The target was an antitoxin SocA-like Panacea domain-containing protein from Pseudomonadota, possibly just one domain of it. Its site was a largely helical surface, with nonpolar side chains bordered by charged ones.

Target sequence: MTIKSLSAAKKLCELSEWKFSNLVVQKILYIAHMVHLTKFDKPLVHENFEAWDYGPVLPIVYGHLKPFGANPVGNVFRGIPNAEGEEEIEVLTAAVASLSNRRPGDLVAMTHREGGAWAKHYSPERKGIIIPNDDIIAEYRDIVNGR

Starting 94-residue minibinder: EEEEEEEEEEEEETKLFFFILPYFFLKIRLEKLIKKLEEDDEGKNSGEIAKKAEELLKIADEIIKEIKKDPKMFQAFIKALDKLEEIYNELEKQ

Co-folded model of the target and the binder:
């Protein structure tokens, strides 16, 4: 079973020792979700990513972390269940290890890949646009196959 | 011309990045397996399996070094990591 996005965000922040901003949390969760979909044929998080101006976002996580603005997020997860799935924790651990030293702009650029899942759906004139998981899987496969 | 070359470097860095995440995923799983086998002395072939897992980890580390030197070989190296993951899955079943 997938995990709730707030539990995934909680684990990600714990693994990263609370150094990430809301923006960075969103991008790392998206990339971890993409890898989890392709490795396990199951979504990492239960909720859908939406196509926002600065890349994919989980709205419930965004709203939860919004008070910190651009600052590193603090522990606002005291009522949120811990992530317990081994596969989910492994993907989040790998994502933090891989992505911790990337600039926020680099992470945004990675999610804006031409022909990618975000780019196919994003419109500045619409809100609440869901990025289908099937398109996220397709983008990862294109990257791996050199397309 | 400089813009075209800069875009090519940025795209190669992005591809390398998506390679690095699967590498860390495999590395974490191998390290967990090795530690489990060292702590759980009850497995019949624990020492042999741990040695094979350590060999896989060394091979994965070499692949990462090589792809950083020659990113054009991205697909060959991703296939190599996929094979290591298959071997890991067989070791875990033991």
């Amino acid at each position: 079973m997938t995990i709730k996005s707030l539990s995934a965000a909680k684990k990600l922040c714990e693994l990263s020792e609370w150094k990430f901003s809301n923006l960075v949390v969103q991008k790392i969760l998206y990339i971890a979700h993409m890898v989890h979909l392709t490795k396990f044929d199951k979504p990492l998080v239960h909720e859908n990513f939406e196509a926002w101006d600065y890349g994919p976002v989980l709205p419930i996580v965004y709203g939860h972390l919004k008070p910190f603005g651009a600052n590193p997020v603090g522990n606002v997860f005291r009522g949120i269940p811990n992530a317990e799935g081994e596969e989910e924790i492994e993907v989040l651990t790998a994502a933090v290890a891989s992505l911790s030293n990337r600039r926020p702009g680099d992470l945004v650029a990675m999610t804006h890949r031409e022909g990618g899942a975000w780019a196919k759906h994003y419109s500045p004139e619409r809100k609440g646009i869901i990025i289908p998981n099937d398109d996220i899987i397709a983008e990862y496969r294109d990257i791996v196959n050199g397309r | 011309e400089e813009e075209e070359e800069e875009e090519e470097e940025e795209e190669e860095e992005t591809k390398l990045f998506f390679f690095i995440l699967p590498y860390f995923f495999l590395k974490i799983r191998l390290e967990k397996l090795i530690k489990k086998l060292e702590e759980d002395d009850e497995g019949k072939n624990s020492g042999e399996i741990a040695k094979k897992a350590e060999e896989l980890l060394k091979i994965a580390d070499e692949i990462i070094k090589e792809i950083k030197k020659d990113p054009k070989m991205f697909q060959a190296f991703i296939k190599a990591l996929d094979k290591l993951e298959e071997i890991y899955n067989e070791l875990e079943k033991q």

Every structure and binding effect described here was computed, not measured. Each variant was built on the best design so far, the working design, and compared with it.

The first variant changed binder glutamate 13 to isoleucine and arginine 29 to serine, both in helix 1. Glu13 had no steady partner, while Arg29 formed a salt bridge with target Glu90. With these mutations in place, predicted binding was worse. No reliable pose emerged, though serine could not have kept the charge pair.

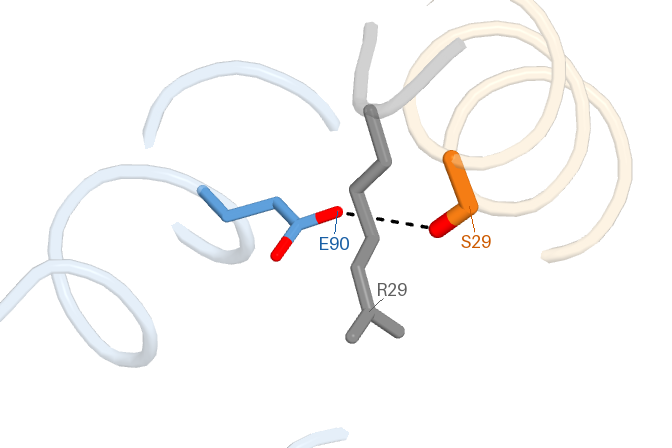
Arginine 29 to serine beside target Glu90, with the old side chain gray, the new orange and target residues blue. Only one of the repeated predictions is pictured each time, with dashes for its possible hydrogen bonds; the text follows the consensus of the predictions, so the two can differ.

Next came glutamate 13 to tryptophan with isoleucine 20 to glycine. Of the two, only Ile20 had touched the target, at Ser98. Afterward, the computed affinity was lower. The binder's placement was uncertain, but glycine may have cost both packing and helix stability.

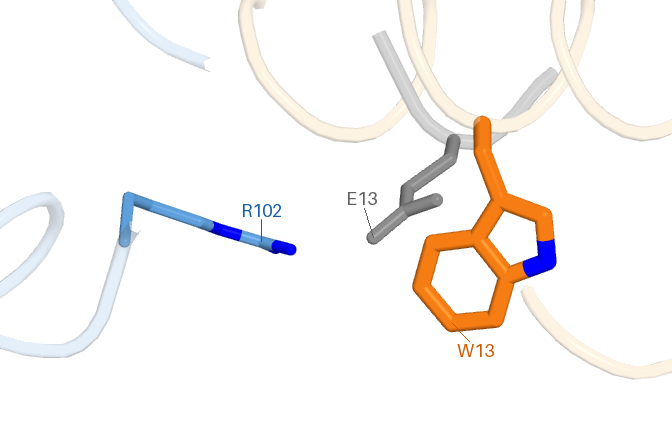
Glutamate 13 to tryptophan near target Arg102.

Phenylalanine 18 to alanine was paired with phenylalanine 24 to leucine. The first ring had rested on target Met34, Met110, Tyr140 and Ile143, the second on Ala94, Ala97 and Ser98. Predicted affinity declined. No convincing complex formed, perhaps because too much nonpolar surface was removed.

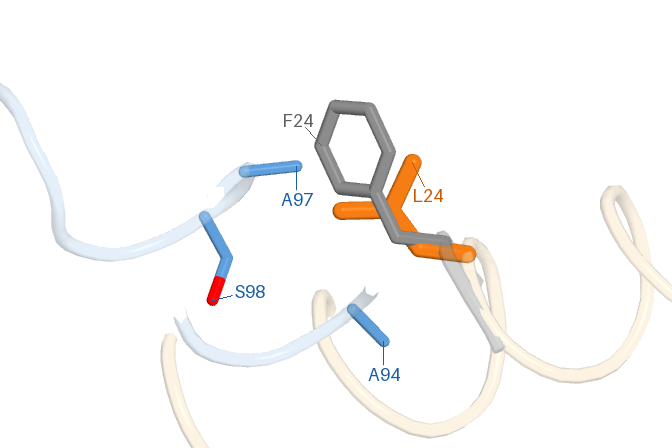
Phenylalanine 24 to leucine beside target Ala94, Ala97 and Ser98.

Glutamate 13 to proline with phenylalanine 18 to methionine altered a free position and the ring against target Tyr140. Modeled binding strength shrank. Without a dependable pose, a helix disturbed by proline and the missing ring were both possible causes.

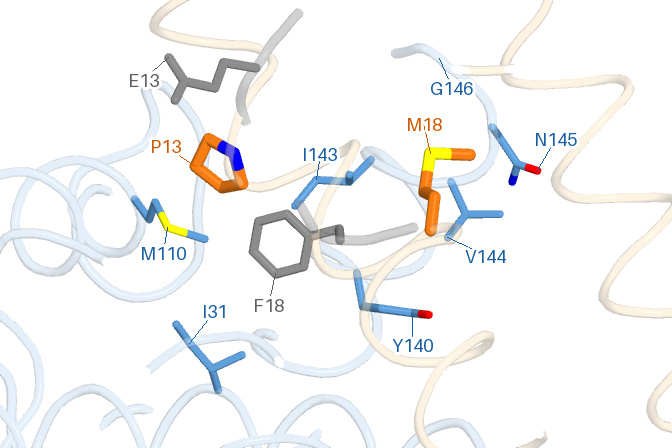
Phenylalanine 18 to methionine and glutamate 13 to proline, overlaid on the earlier pose near target Met110, Tyr140 and Ile143.

Arginine 29 to phenylalanine, alone, replaced a partner of target Glu90. The prediction was a probable impairment. The pose was unresolved, but a neutral ring was presumably a poor substitute for a positive charge.

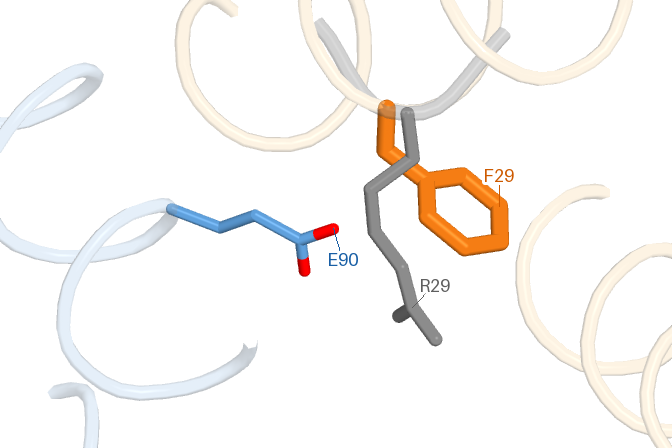
Arginine 29 to phenylalanine, overlaid on the earlier pose beside target Glu90.

Phenylalanine 18 to valine and arginine 29 to tyrosine changed residues facing target Met110 and Glu90, respectively. When modeled, the pair appeared to impair binding. No trustworthy arrangement was found, leaving lost bulk and lost charge as suspects.

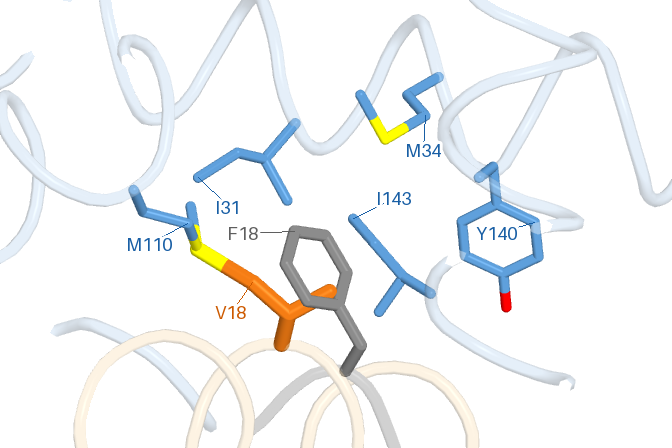
Phenylalanine 18 to valine among target Ile31, Met34, Met110, Tyr140 and Ile143.

Phenylalanine 17 to leucine replaced a ring lying against target Ile31, Leu99, Arg102 and Met110. With leucine in place, the binder was predicted to bind better, and this became the working design. Leu17 kept target Arg102 and Met110, and binder Thr14 also reached Met110. The smaller side chain may have let the helix settle more comfortably.

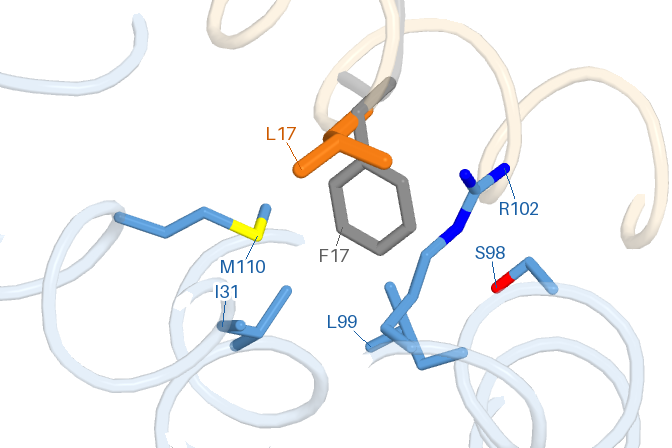
Phenylalanine 17 to leucine among target Ile31, Leu99, Arg102 and Met110.

Phenylalanine 25 to leucine came with isoleucine 67 to threonine. Phe25 had touched target Lys39, Phe40, Glu90 and Val91, while Ile67, in helix 2, had no steady contact. Predicted affinity improved greatly, and both mutations were kept. Leu25 retained the same partners and Thr67 found none. Binder Leu21, Ile28 and Arg29 gained target Ile31, Glu90 and Phe40, respectively, while binder Gln75 left target Asn145. Helix 1 may have seated better, though neither mutation was tested alone.

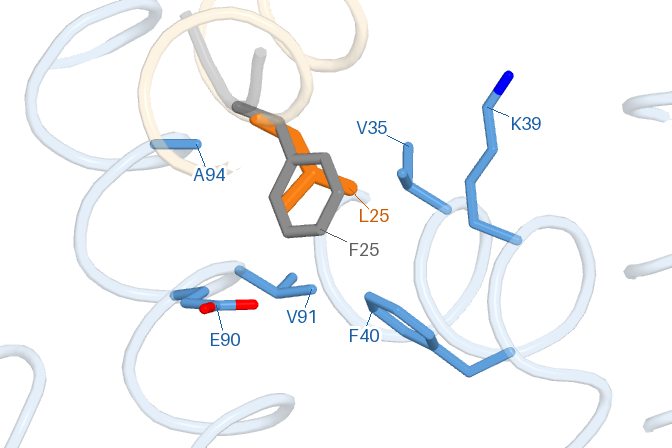
Phenylalanine 25 to leucine among target Lys39, Phe40, Glu90 and Val91.

Leucine 21 to threonine was combined with glutamate 85 to aspartate, in helix 3. Leu21 had nestled among target Ile31, Val35, Ala94 and Ala95, and Glu85 had paired with target Lys39. Computed binding strength stayed about the same, and neither mutation was adopted. Thr21 lost Ile31 but hydrogen-bonded to target Ser98, possibly an even trade, while Asp85 preserved the salt bridge.

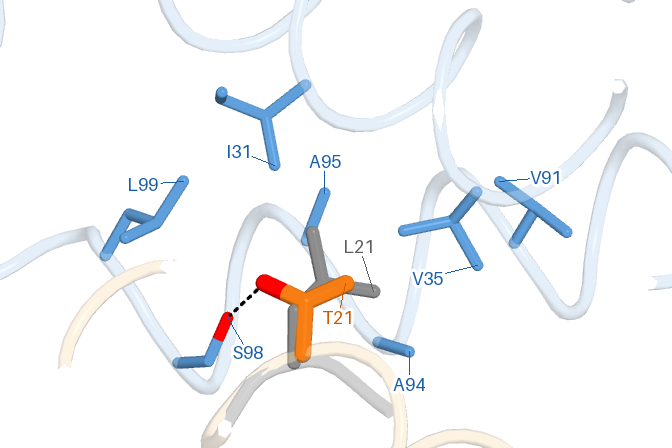
Leucine 21 to threonine among target Ile31, Val35, Ala94, Ala95 and Ser98.

Leucine 21 to alanine altered that same pocket, together with proline 22 to glycine, where proline had met target Val35. The prediction was a large impairment. Ala21 only grazed the target and Gly22 had no lasting contact, suggesting an underfilled pocket and perhaps a looser helix.

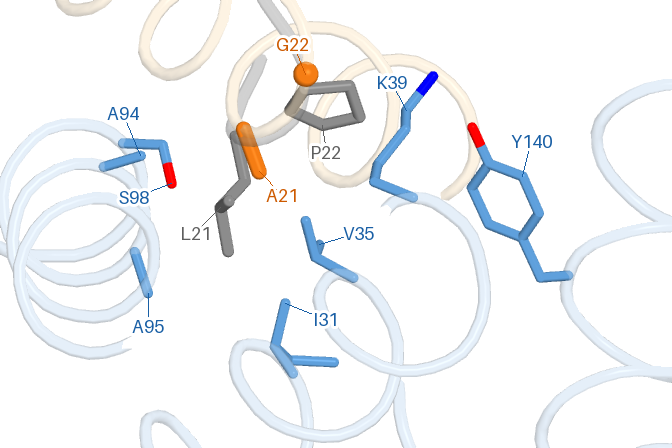
Leucine 21 to alanine and proline 22 to glycine near target Val35, Ala94 and Ser98.

Phenylalanine 19 to glutamine accompanied phenylalanine 24 to tryptophan. Phe19 had leaned on target Ile143, Val144 and Arg147, and Phe24 on target Ala94, Ala97 and Ser98. In the model, this appeared to weaken binding. Gln19 hydrogen-bonded to the backbone of target Ile143 and Trp24 to target Ser98, but binder Leu21 lost much of its packing. The new bonds apparently did not repay the lost nonpolar contact.

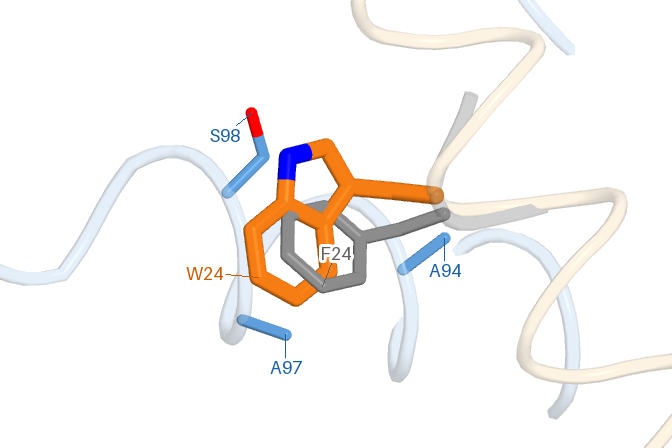
Phenylalanine 24 to tryptophan beside target Ala94, Ala97 and Ser98.

Glutamate 1 to glycine was tried with threonine 14 to phenylalanine. Glu1 had no steady partner, and Thr14 had touched target Met110. With both in place, predicted binding was better, and they were carried forward. Phe14 covered target Ala109 and Met110 while Gly1 stayed free. Broader packing was a plausible reason, although the ring's effect was not isolated.

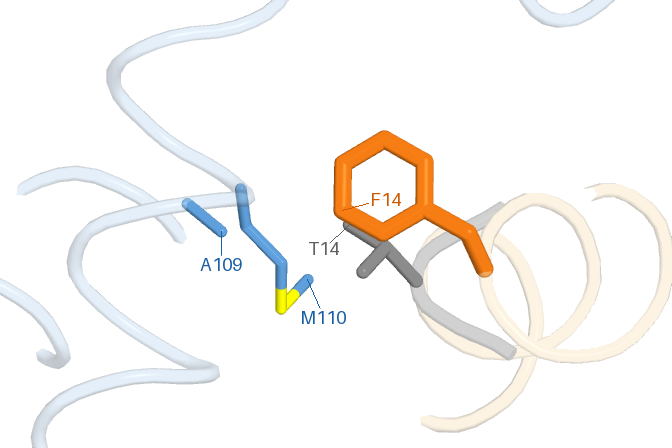
Threonine 14 to phenylalanine beside target Ala109 and Met110.

Leucine 21 to phenylalanine came with proline 22 to asparagine. Leu21 had contacted target Ile31, Ala32, Val35, Ala94 and Ala95, while Pro22 only brushed target Val35, Lys39 and Tyr140. Afterward, the computed affinity was higher, and both entered the working design. Phe21 extended to target Val91 and Leu99, Asn22 hydrogen-bonded to target Tyr140, and binder Glu11 paired with target Arg113. A fuller pocket, new polar bonds and removing a mid-helix proline could each have helped.

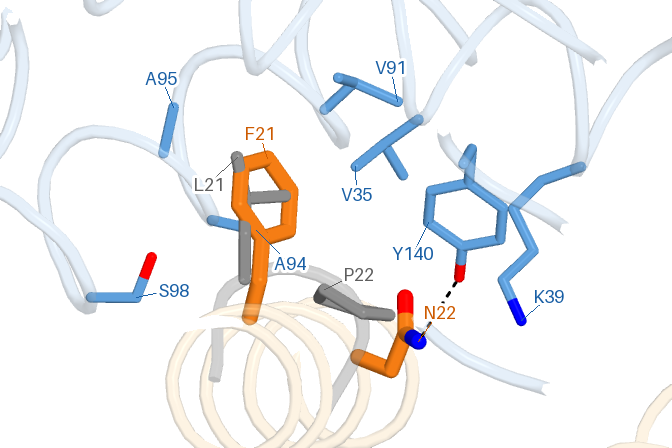
Leucine 21 to phenylalanine and proline 22 to asparagine near target Val35, Val91, Ala94 and Tyr140.

Phenylalanine 18 to methionine was paired with isoleucine 28 to leucine. Phe18 had spanned target Ile31, Met34, Val35, Met110, Tyr140 and Ile143, and Ile28 had touched target Glu90, Thr93 and Ala94. Predicted affinity declined. Met18 kept only Tyr140 and Leu28 only Thr93, suggesting that shape mattered as well as hydrophobicity.

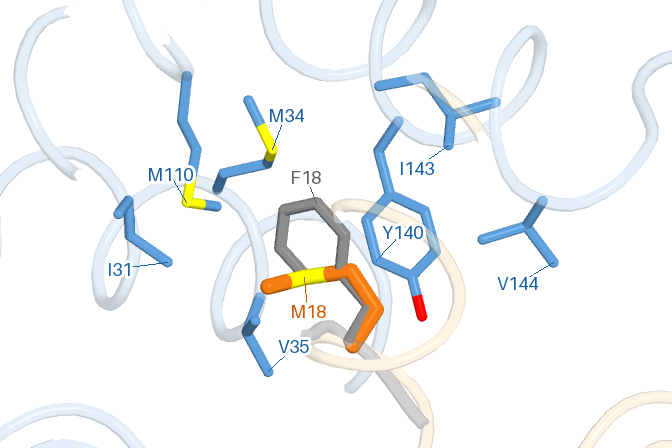
Phenylalanine 18 to methionine among target Ile31, Met34, Met110 and Tyr140.

Phenylalanine 14 to serine and phenylalanine 21 to glutamate replaced the ring on target Ala109, Met110 and Arg113 and the ring in the pocket around target Val35. Modeled binding strength shrank sharply. The binder could not be placed reliably, but burying a charge among nonpolar residues would likely be costly.

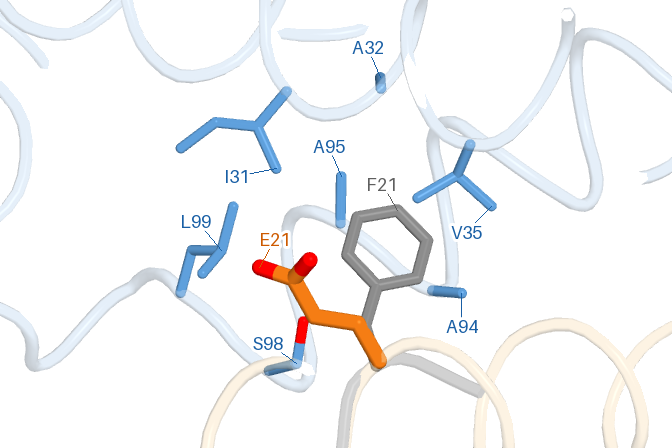
Phenylalanine 21 to glutamate, overlaid on the earlier pose among target Ile31, Val35, Ala95 and Leu99.

Glutamate 13 to glutamine was combined with phenylalanine 21 to tryptophan. By then Glu13 formed a salt bridge with target Arg102, and Phe21 occupied its pocket. The prediction was a large impairment. Gln13 lost the bridge, while Trp21 kept every pocket contact except target Val91. Lost charge or crowding by the larger ring could have been responsible.

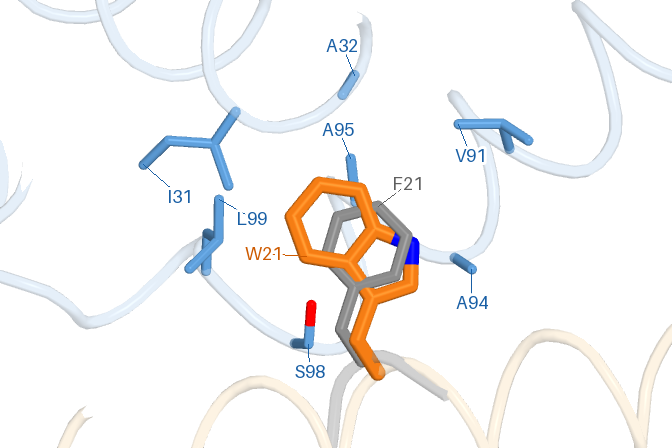
Phenylalanine 21 to tryptophan among target Ile31, Val91, Ala95 and Leu99.

Phenylalanine 18 to histidine came with leucine 25 to tyrosine. Phe18 had covered the patch around target Met34 and Tyr140, and Leu25 had met target Glu90, Val91 and Ala94. When modeled, the pair appeared to impair binding severely. His18 hydrogen-bonded to Tyr140 and touched target Val144 but left most of the patch, and Tyr25 shifted toward target Lys39 and Phe40. These more polar rings probably suited the nonpolar surface less well.

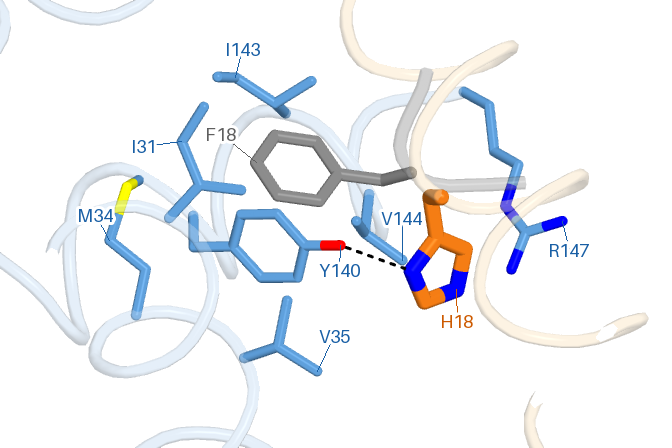
Phenylalanine 18 to histidine among target Met34, Tyr140, Ile143 and Val144.

Arginine 29 to tyrosine, alone, replaced a side chain that lay against target Phe40 and formed a salt bridge with Glu90. With tyrosine in place, the binder was expected to bind worse. Tyr29 hydrogen-bonded to Glu90 but lost Phe40, and the neutral bond seemingly could not replace the charge pair.

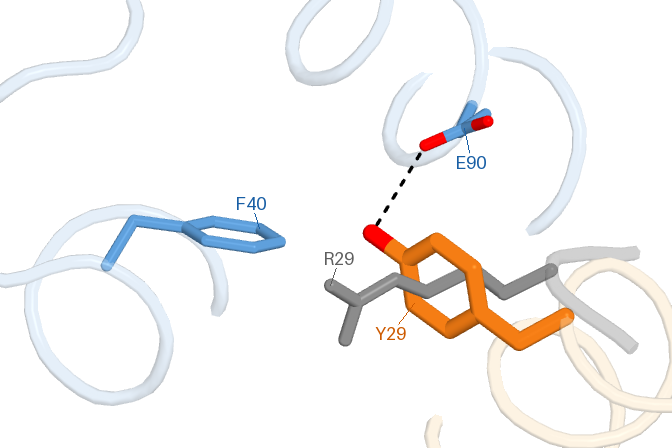
Arginine 29 to tyrosine beside target Phe40 and Glu90.

The best design overall carried Gly1, Phe14, Leu17, Phe21, Asn22, Leu25 and Thr67. It was predicted to bind far better than the start, with a confidently modeled interface.

Final sequence: GEEEEEEEEEEEEFKLLFFIFNYFLLKIRLEKLIKKLEEDDEGKNSGEIAKKAEELLKIADEIIKETKKDPKMFQAFIKALDKLEEIYNELEKQ

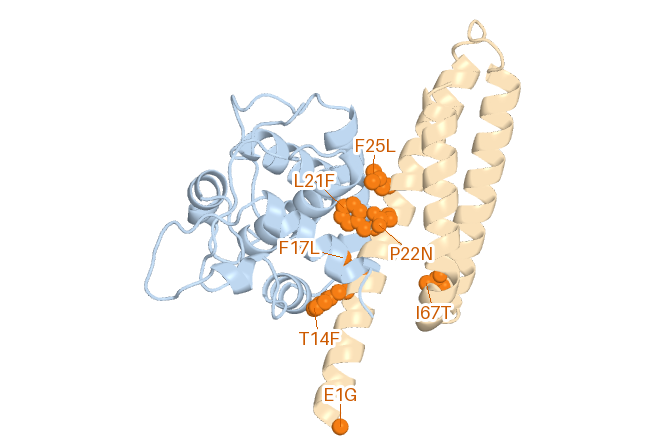
The final complex, with the target pale blue, the binder pale orange and side chains that differ from the start as orange spheres.

Against this target, the predictions favored one helix with a closely fitted nonpolar face. At its center were binder Phe18, against target Met34, Met110 and Tyr140, and binder Phe21, between target Val35 and Ala95. Around them, the favored binder had phenylalanine at 14 and 24, the smaller leucine at 17 and 25, isoleucine at 20 and 28, and asparagine at 22 to bond with target Tyr140. Complementary charges lined the rim: binder Arg29 and Lys32 faced target Glu90, and binder Glu11, Glu13 and Glu85 faced target Arg113, Arg102 and Lys39, respectively.

The predictions disfavored removing the charge at binder position 29, replacing Phe18 with smaller, flexible or polar side chains, putting alanine, glutamate or tryptophan at 21, and introducing glycine into the contact helix. Only positions 17 and 29 were tested alone, so the other preferences remained inferences from paired mutations and modeled contacts.